# Swapping side chains on a nanobody against a Pseudonocardia protein

The target is a bacterial transcriptional activator domain-containing protein from Pseudonocardia, possibly just one domain of it.

Target sequence: MVDAGLARHPDSTVPDRIPVLLYLVELLAGTGDTARAAQVAAELRAHPLDAASAATLSEIELDVTVR

Starting nanobody, numbered sequentially along the chain: EVQLVESGGGLVQPGGSLRLSCAASGYTSSIRVMGWYRQAPGKGREFVAAIARSGKAKYADSVKGRFTISRDNSKNTVYLQMNSLRAEDTAVYYCAAYIFTYGLTDYWGQGTQVTVSS

Predicted starting complex, target first:
Amino acid sequence: MVDAGLARHPDSTVPDRIPVLLYLVELLAGTGDTARAAQVAAELRAHPLDAASAATLSEIELDVTVR
Amino acid sequence: EVQLVESGGGLVQPGGSLRLSCAASGYTSSIRVMGWYRQAPGKGREFVAAIARSGKAKYADSVKGRFTISRDNSKNTVYLQMNSLRAEDTAVYYCAAYIFTYGLTDYWGQGTQVTVSS
């Protein structure tokens, strides 16, 4: 089963998933799935991010646009 | 809709400098990345530089150390300082802006000509 539970958890659980979602965005960007990469990036930005996660996401957002 | 207005292009001798500006207007609150691309005659469009809202920047290898991209988020404006210009930098330079919502949406300016010629 697809892990729908990660998408449905309260906002307090999003910080725990941030490293996995950042990895997913990077993977989608690397495979050329720009639309899905942008969707996951936008979802991450809908929630507070610590400075390290925000910096990592900014790098990925740059990578998505320059491909 | 987002509109991009470029300025600062022109004719310059090799070794010279130019500064390009691109101001975004319209629906600008969701712009995450702005950047510059260029297209020389008979060639495809190539990446030059991009900058995130945070100030993080990325450059093409061919311009590293010579070009600097910067951004003024309060004015939704991106700048490209081009130093040590070479003939191979001759191109139409396009400003781009990227929005991350239901996918990647891009907006483009009409371009500004940069000509490096002795």

All structures and binding effects here are computed predictions, not measurements.

## 1. What happens when R32I, V33I, K56R and T101S come together?

Result: The variant ranks far lower, so the starting design remains the baseline. In that design, CDR1's Arg32 forms a salt bridge with target Glu61, and Val33 rests against target Glu61, Leu62 and Thr65. Lys56 in CDR2 pairs with target Glu59, while Thr101 in CDR3 only grazes the surface. The variant has no reliable binding pose, and this trial cannot separate the swaps.

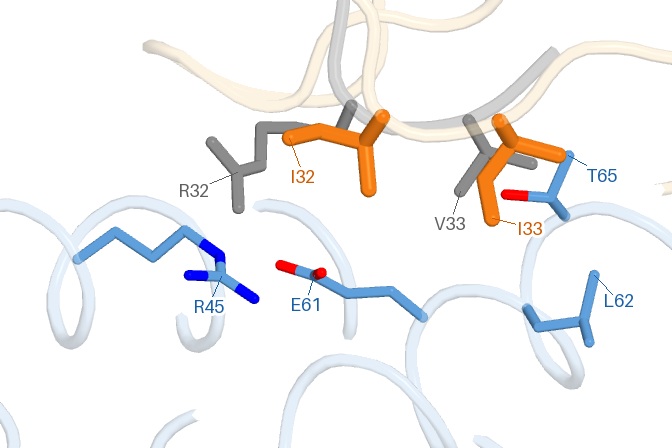
V33I and R32I near target Arg45, Glu61, Leu62 and Thr65, with old side chains gray, new ones orange and target residues blue. Throughout, dashed lines are the polar contacts of just the one model drawn; the text counts only contacts that most of the models share.

## 2. How does Y102D fare in CDR3?

Result: Predicted binding is reduced. Tyr102 hydrogen-bonds to target Gln39 through its backbone, which aspartate could also do in principle, yet the variant's pose becomes uncertain. Losing the ring or adding a negative charge may be responsible.

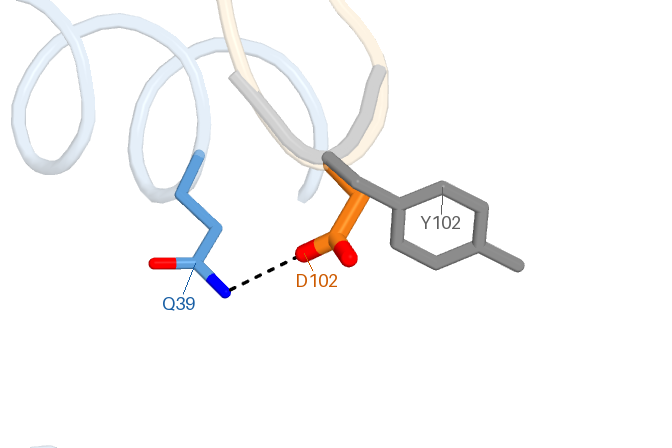
Y102D beside target Gln39.

## 3. What do R32Y, I51L, S54L and K58R do as a set?

Result: Together they are computed to be strongly unfavorable, with no dependable pose. In CDR2, Ile51 and Ser54 barely reach the target, but Lys58 forms a salt bridge with target Asp63. Replacing both Lys58 and Arg32 puts two charge pairs at risk, though no single swap can be blamed.

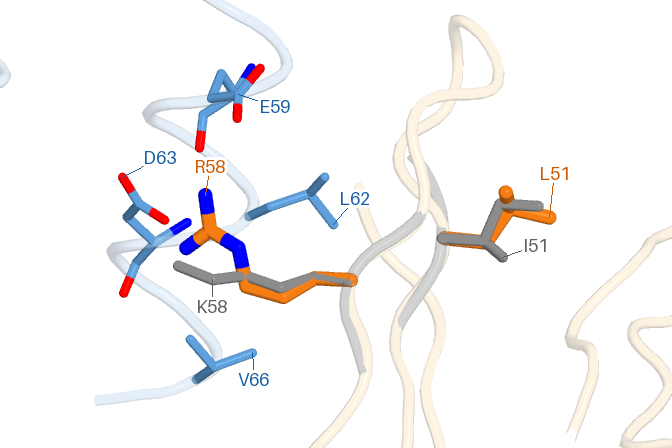
K58R and I51L laid onto the earlier design's pose, near target Glu59, Leu62, Asp63 and Val66.

## 4. What is the effect of S54D in CDR2?

Result: Predicted binding is improved, and S54D joins the baseline. The binder's Ser54 only brushes target Ser58, whereas Asp54 hydrogen-bonds to that helix residue. Aspartate reaches slightly farther and is a good hydrogen-bond acceptor, which probably explains the gain.

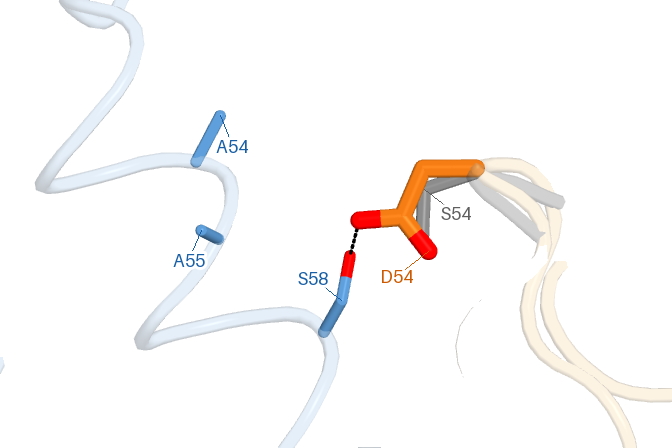
S54D with target Ala54, Ala55 and Ser58.

## 5. What does T101S do by itself?

Result: It ranks higher and is carried forward. Serine is threonine minus a methyl group, and both sit at the fringe of target Ala38, Gln39 and Ala42. The contacts do not explain the improvement.

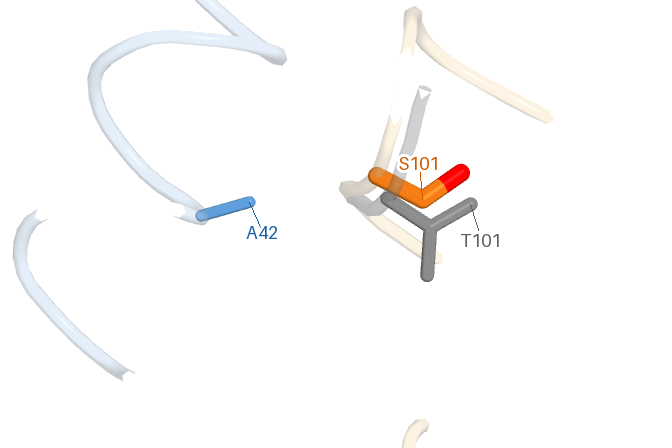
T101S beside target Ala42.

## 6. How does R32T affect the complex?

Result: It is predicted to destabilize the complex greatly. Arg32 pairs with target Glu61 and lies against target Arg45, despite their like charges. Thr32 still touches Glu61 but keeps neither the salt bridge nor the Arg45 contact, and the binder's Leu104 loses its packing on target Thr34 and Thr65. Arginine's reach and charge together seem to help seat the nanobody.

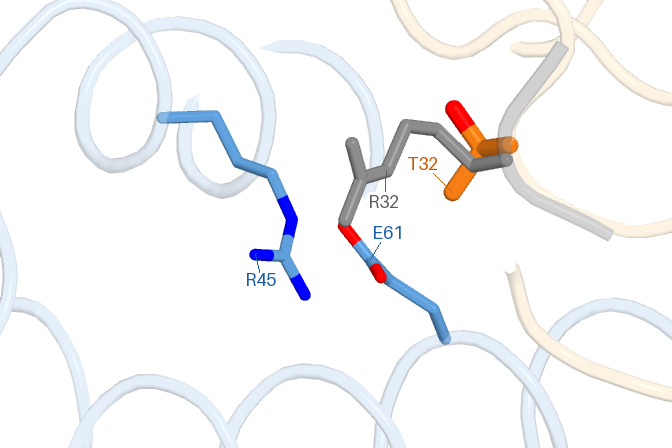
R32T with target Arg45 and Glu61.

## 7. Where does Y98F rank?

Result: It ranks about level with the baseline and is not kept. Either ring at this CDR3 position rests on target Thr65, so the tyrosine hydroxyl appears dispensable. Elsewhere, the binder's Lys56 gains contact with target Ser58, while Leu104 loses contact with target Thr65.

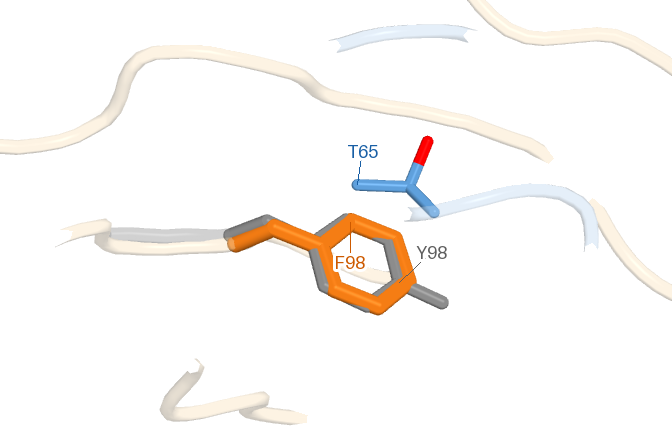
Y98F beside target Thr65.

## 8. What does K56R do alone?

Result: Predicted binding is essentially unchanged, and the baseline keeps lysine. In this baseline, Lys56 lies against target Glu59 and Leu62 without a salt bridge. Arg56 keeps Glu59 and trades Leu62 for target Ala55, suggesting that either long, positive side chain suits this stretch of helix.

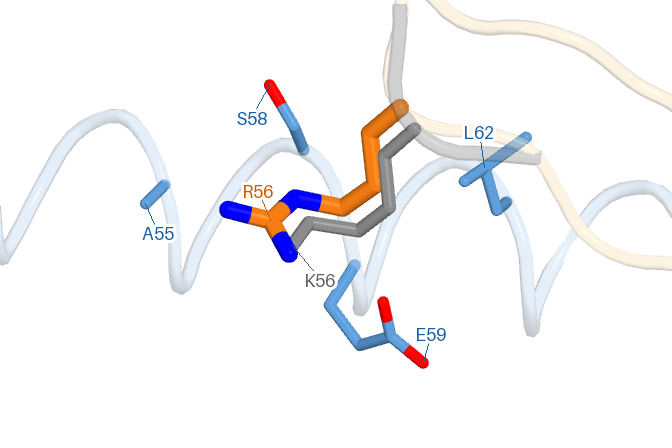
K56R with target Ala55, Ser58, Glu59 and Leu62.

## 9. How do R32Y, D54A, K58V and F100L fare together?

Result: The combination ranks far lower and yields no trustworthy pose. It removes the side chains that bond to target Glu61, Ser58 and Asp63. It also replaces Phe100, the CDR3 ring that sits against target Ala38, Glu61, Val64 and Thr65. Any of these losses could contribute.

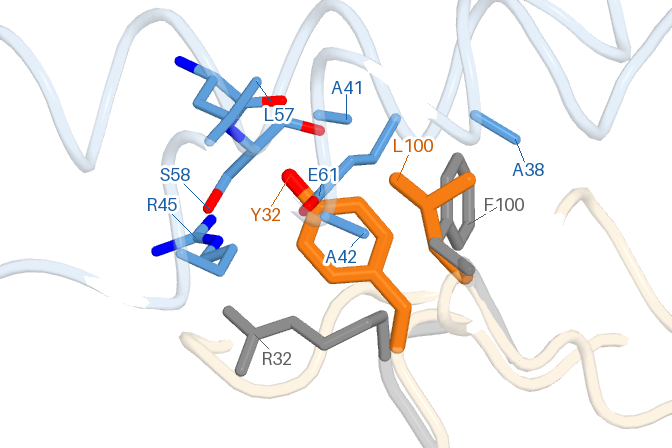
F100L and R32Y laid onto the earlier design's pose, near target Ala38, Ala41, Ala42, Arg45 and Glu61.

## 10. What follows from Y102W?

Result: The swap is computed to be roughly neutral and is not adopted. Tyr102 now only skims target Ala35 and Gln39, and the larger tryptophan packs against Gln39 with no evident benefit. Alongside Y102D, this suggests that the position accepts an aromatic ring more readily than a small acid.

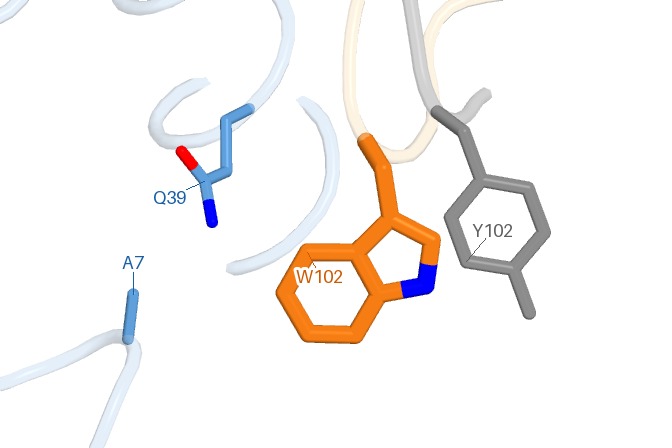
Y102W with target Ala7 and Gln39.

## 11. How does S101W compare with the baseline?

Result: It ranks lower. For all its size, Trp101 makes only the same glancing contacts as serine, with target Ala38, Gln39 and Ala42. Those contacts give no reason for the drop, but serine outranking both threonine and tryptophan hints that the loop prefers a small residue here.

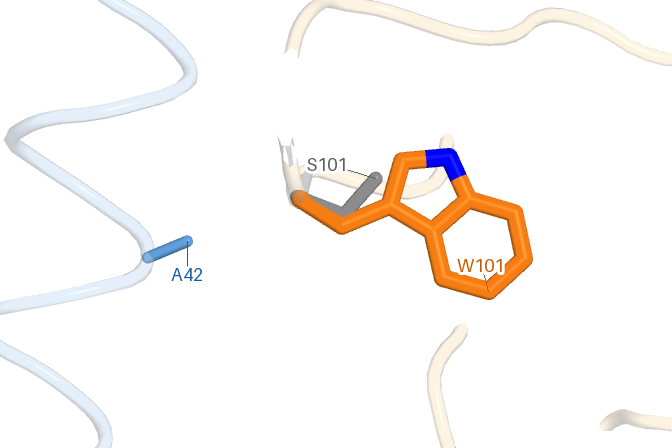
S101W beside target Ala42.

## 12. What does K58V do on its own?

Result: Predicted binding is sharply reduced. The binder's Lys58 lies along target Leu62 and ends in a salt bridge with target Asp63. Valine is short and uncharged, and with it no convincing pose emerges. Lysine's length and charge probably both matter, and this swap could be enough to account for trial 9.

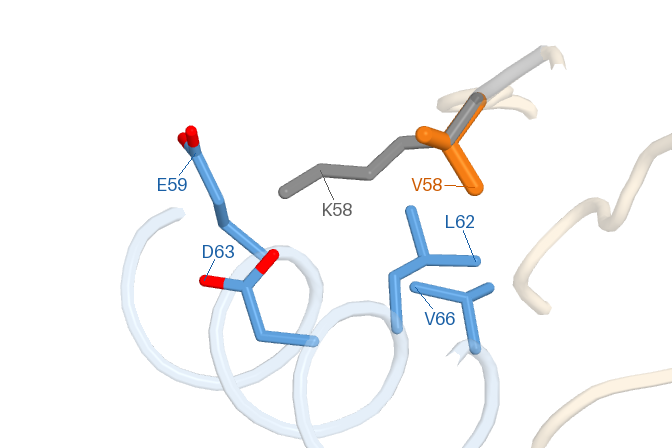
K58V laid onto the earlier design's pose, near target Glu59, Leu62, Asp63 and Val66.

## 13. What comes of combining R32N, A57T, F100L and S101G?

Result: The set is predicted to destabilize the complex severely, leaving the pose unresolved. The binder's Ala57, at the edge of target Leu62, and Ser101 make little contact. Arg32's charge and Phe100's ring are therefore the likelier losses, although the swaps are not separated here.

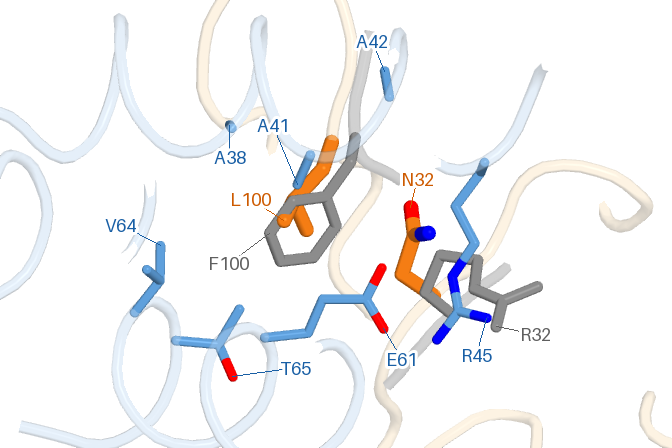
F100L and R32N with target Ala38, Arg45, Glu61, Val64 and Thr65.

## 14. How do A50G, K56R, Y98F and D106E behave as a group?

Result: The group is computed to be favorable, and all four swaps enter the baseline. In CDR2, Gly50 still grazes target Leu62 but loses alanine's faint contact with target Val66, while Arg56 lies against target Glu59 and Leu62 as lysine did. In CDR3, Phe98 stays on target Thr65, and position 106 has no steady contact before or after. The binder's Phe100 and Leu104 both stop packing on Thr65.

These contacts do not account for the gain. K56R and Y98F were each neutral alone, so it may come from the other swaps or from the combination.

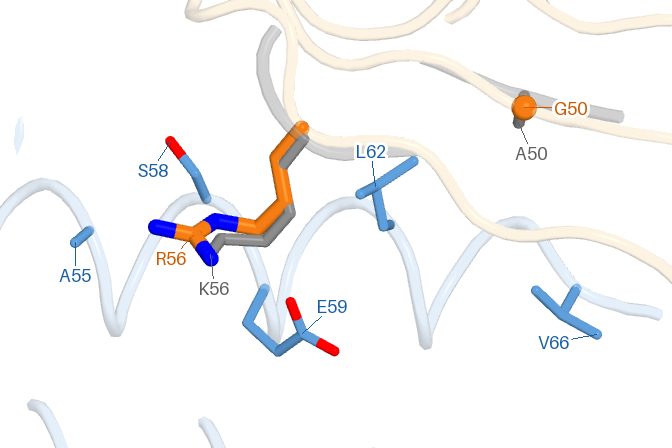
K56R and A50G with target Ala55, Ser58, Glu59, Leu62 and Val66.

## 15. What does V33I do in isolation?

Result: Predicted binding is about the same, so valine stays. Isoleucine fits its extra carbon against the same target residues, Glu61, Leu62 and Thr65. The neighboring Arg32 loses its salt bridge to Glu61 with no overall cost, which suggests that arginine offers more than that one bond.

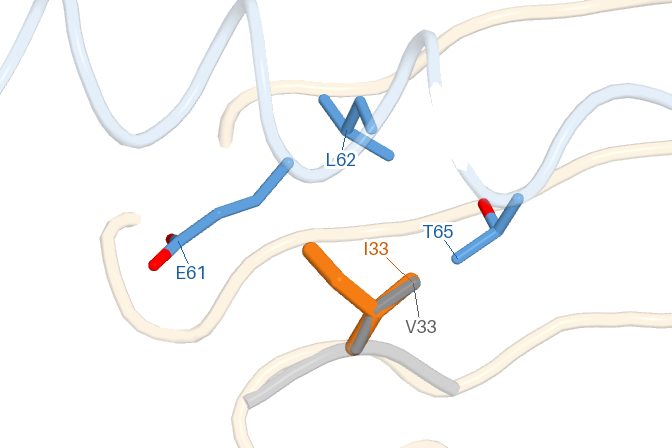
V33I with target Glu61, Leu62 and Thr65.

## 16. How does R32N fare alone?

Result: It is computed to be unfavorable. Asn32 touches and hydrogen-bonds to target Glu61, but gives up the salt bridge and the packing on target Arg45. As with threonine, a short, neutral side chain seems able to do only part of arginine's job.

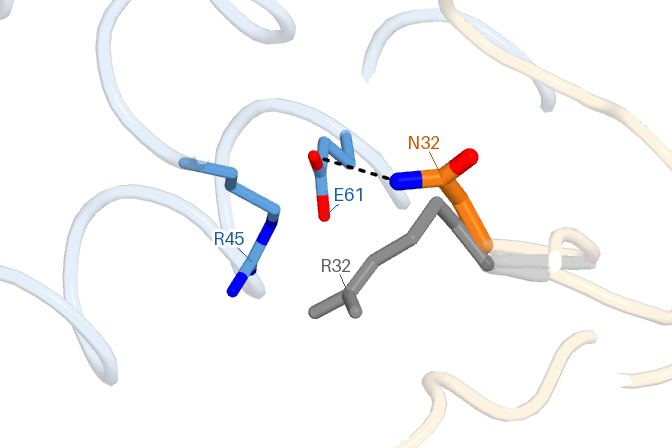
R32N with target Arg45 and Glu61.

## 17. What is the joint effect of R32Q, F98R, S101T and L104V?

Result: The variant ranks far below the baseline, despite several new contacts. Gln32 hydrogen-bonds to target Arg45 and lies against both it and Glu61, without a salt bridge. Arg98 stays on target Thr65, Thr101 just reaches target Ala42, and Val104 packs on target Ala38.

Elsewhere, Phe100 picks up target Ala42 and Tyr102 picks up target Ala46, while Asp54 loses its hydrogen bond to target Ser58. The nanobody may have shifted, and the cost cannot be assigned to one swap.

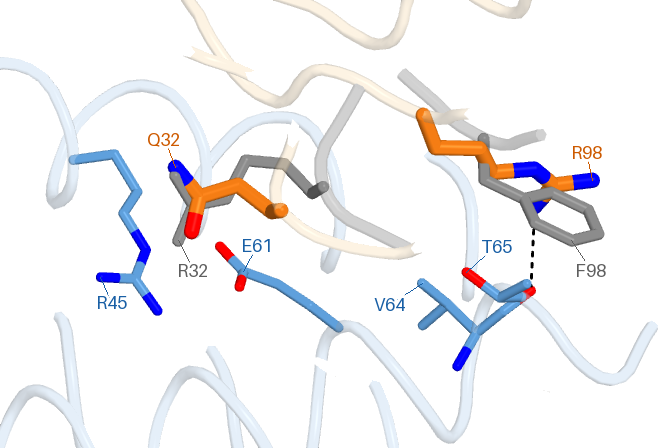
R32Q and F98R with target Arg45, Glu61, Val64 and Thr65.

## 18. What does F100H change?

Result: Predicted binding is greatly reduced. His100 keeps phenylalanine's contacts with target Ala38 and Glu61 and adds a hydrogen bond to target Thr65, but no longer packs on target Val64. The binder's framework residue Tyr37 also loses its hydrogen bond to the Thr65 backbone. A smaller, polar ring is probably a poor match for this largely nonpolar patch.

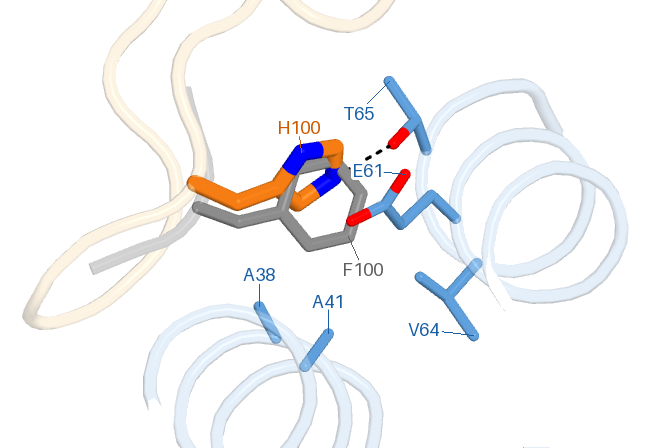
F100H with target Ala38, Ala41, Glu61, Val64 and Thr65.

## 19. Where does I51V leave the design?

Result: The ranking is effectively unchanged, and isoleucine is retained. Both side chains make only marginal contact with target Leu62, so removing a carbon probably alters little at the interface.

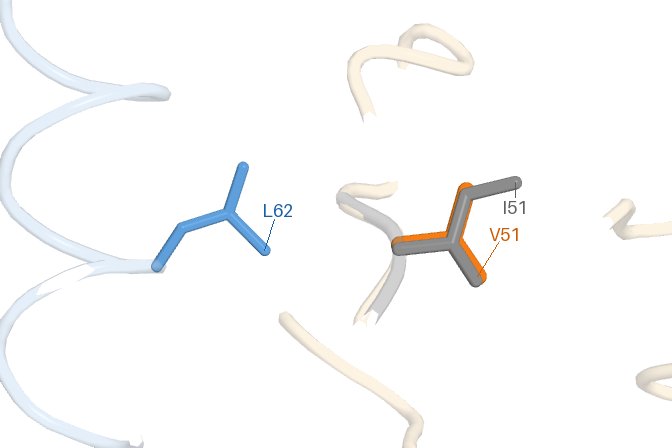
I51V beside target Leu62.

## The overall best design

The best design is the baseline from trial 14, carrying A50G, S54D, K56R, Y98F, T101S and D106E. It ranks far higher than the start, and its predicted interface is moderately confident.

Final sequence: EVQLVESGGGLVQPGGSLRLSCAASGYTSSIRVMGWYRQAPGKGREFVAGIARDGRAKYADSVKGRFTISRDNSKNTVYLQMNSLRAEDTAVYYCAAFIFSYGLTEYWGQGTQVTVSS

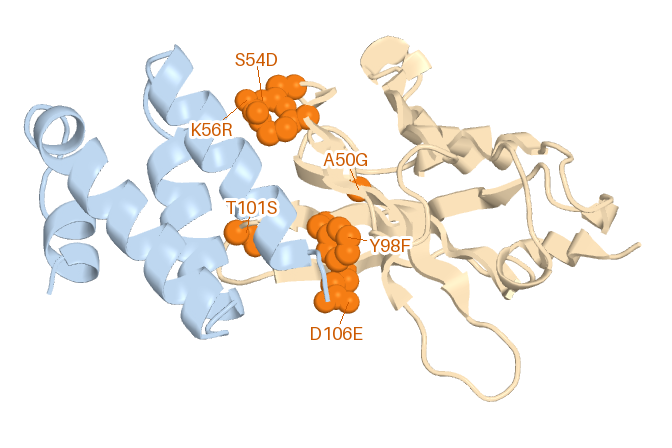
The whole final complex, with the target pale blue, the binder pale orange and the side chains that differ from the start as orange spheres.

## What this target wants from a binder

The predictions favor a binder that covers the target helix from Ser58 to Thr65, with long, positive side chains facing its acids. Arg32 pairs with target Glu61 and packs on target Arg45. Lys58 bridges to target Glu59 and Asp63 in the final design, and Asp54 adds a hydrogen bond to target Ser58. Position 56 takes lysine or arginine.

For packing, they favor a nonpolar aromatic ring at position 100, against target Ala38, Glu61 and Val64. Valine or isoleucine suits position 33, and tyrosine or phenylalanine suits position 98. Ala52 rests on target Leu62, framework Phe47 on target Val66, and Tyr37 bonds to the target's Thr65 backbone, though none of these three was varied.

The predictions argue against short, neutral residues at 32 or 58, histidine at 100, bulk at 101 and aspartate at 102. An added hydrogen bond is not expected to help if it costs the packing or charge pairing already in place.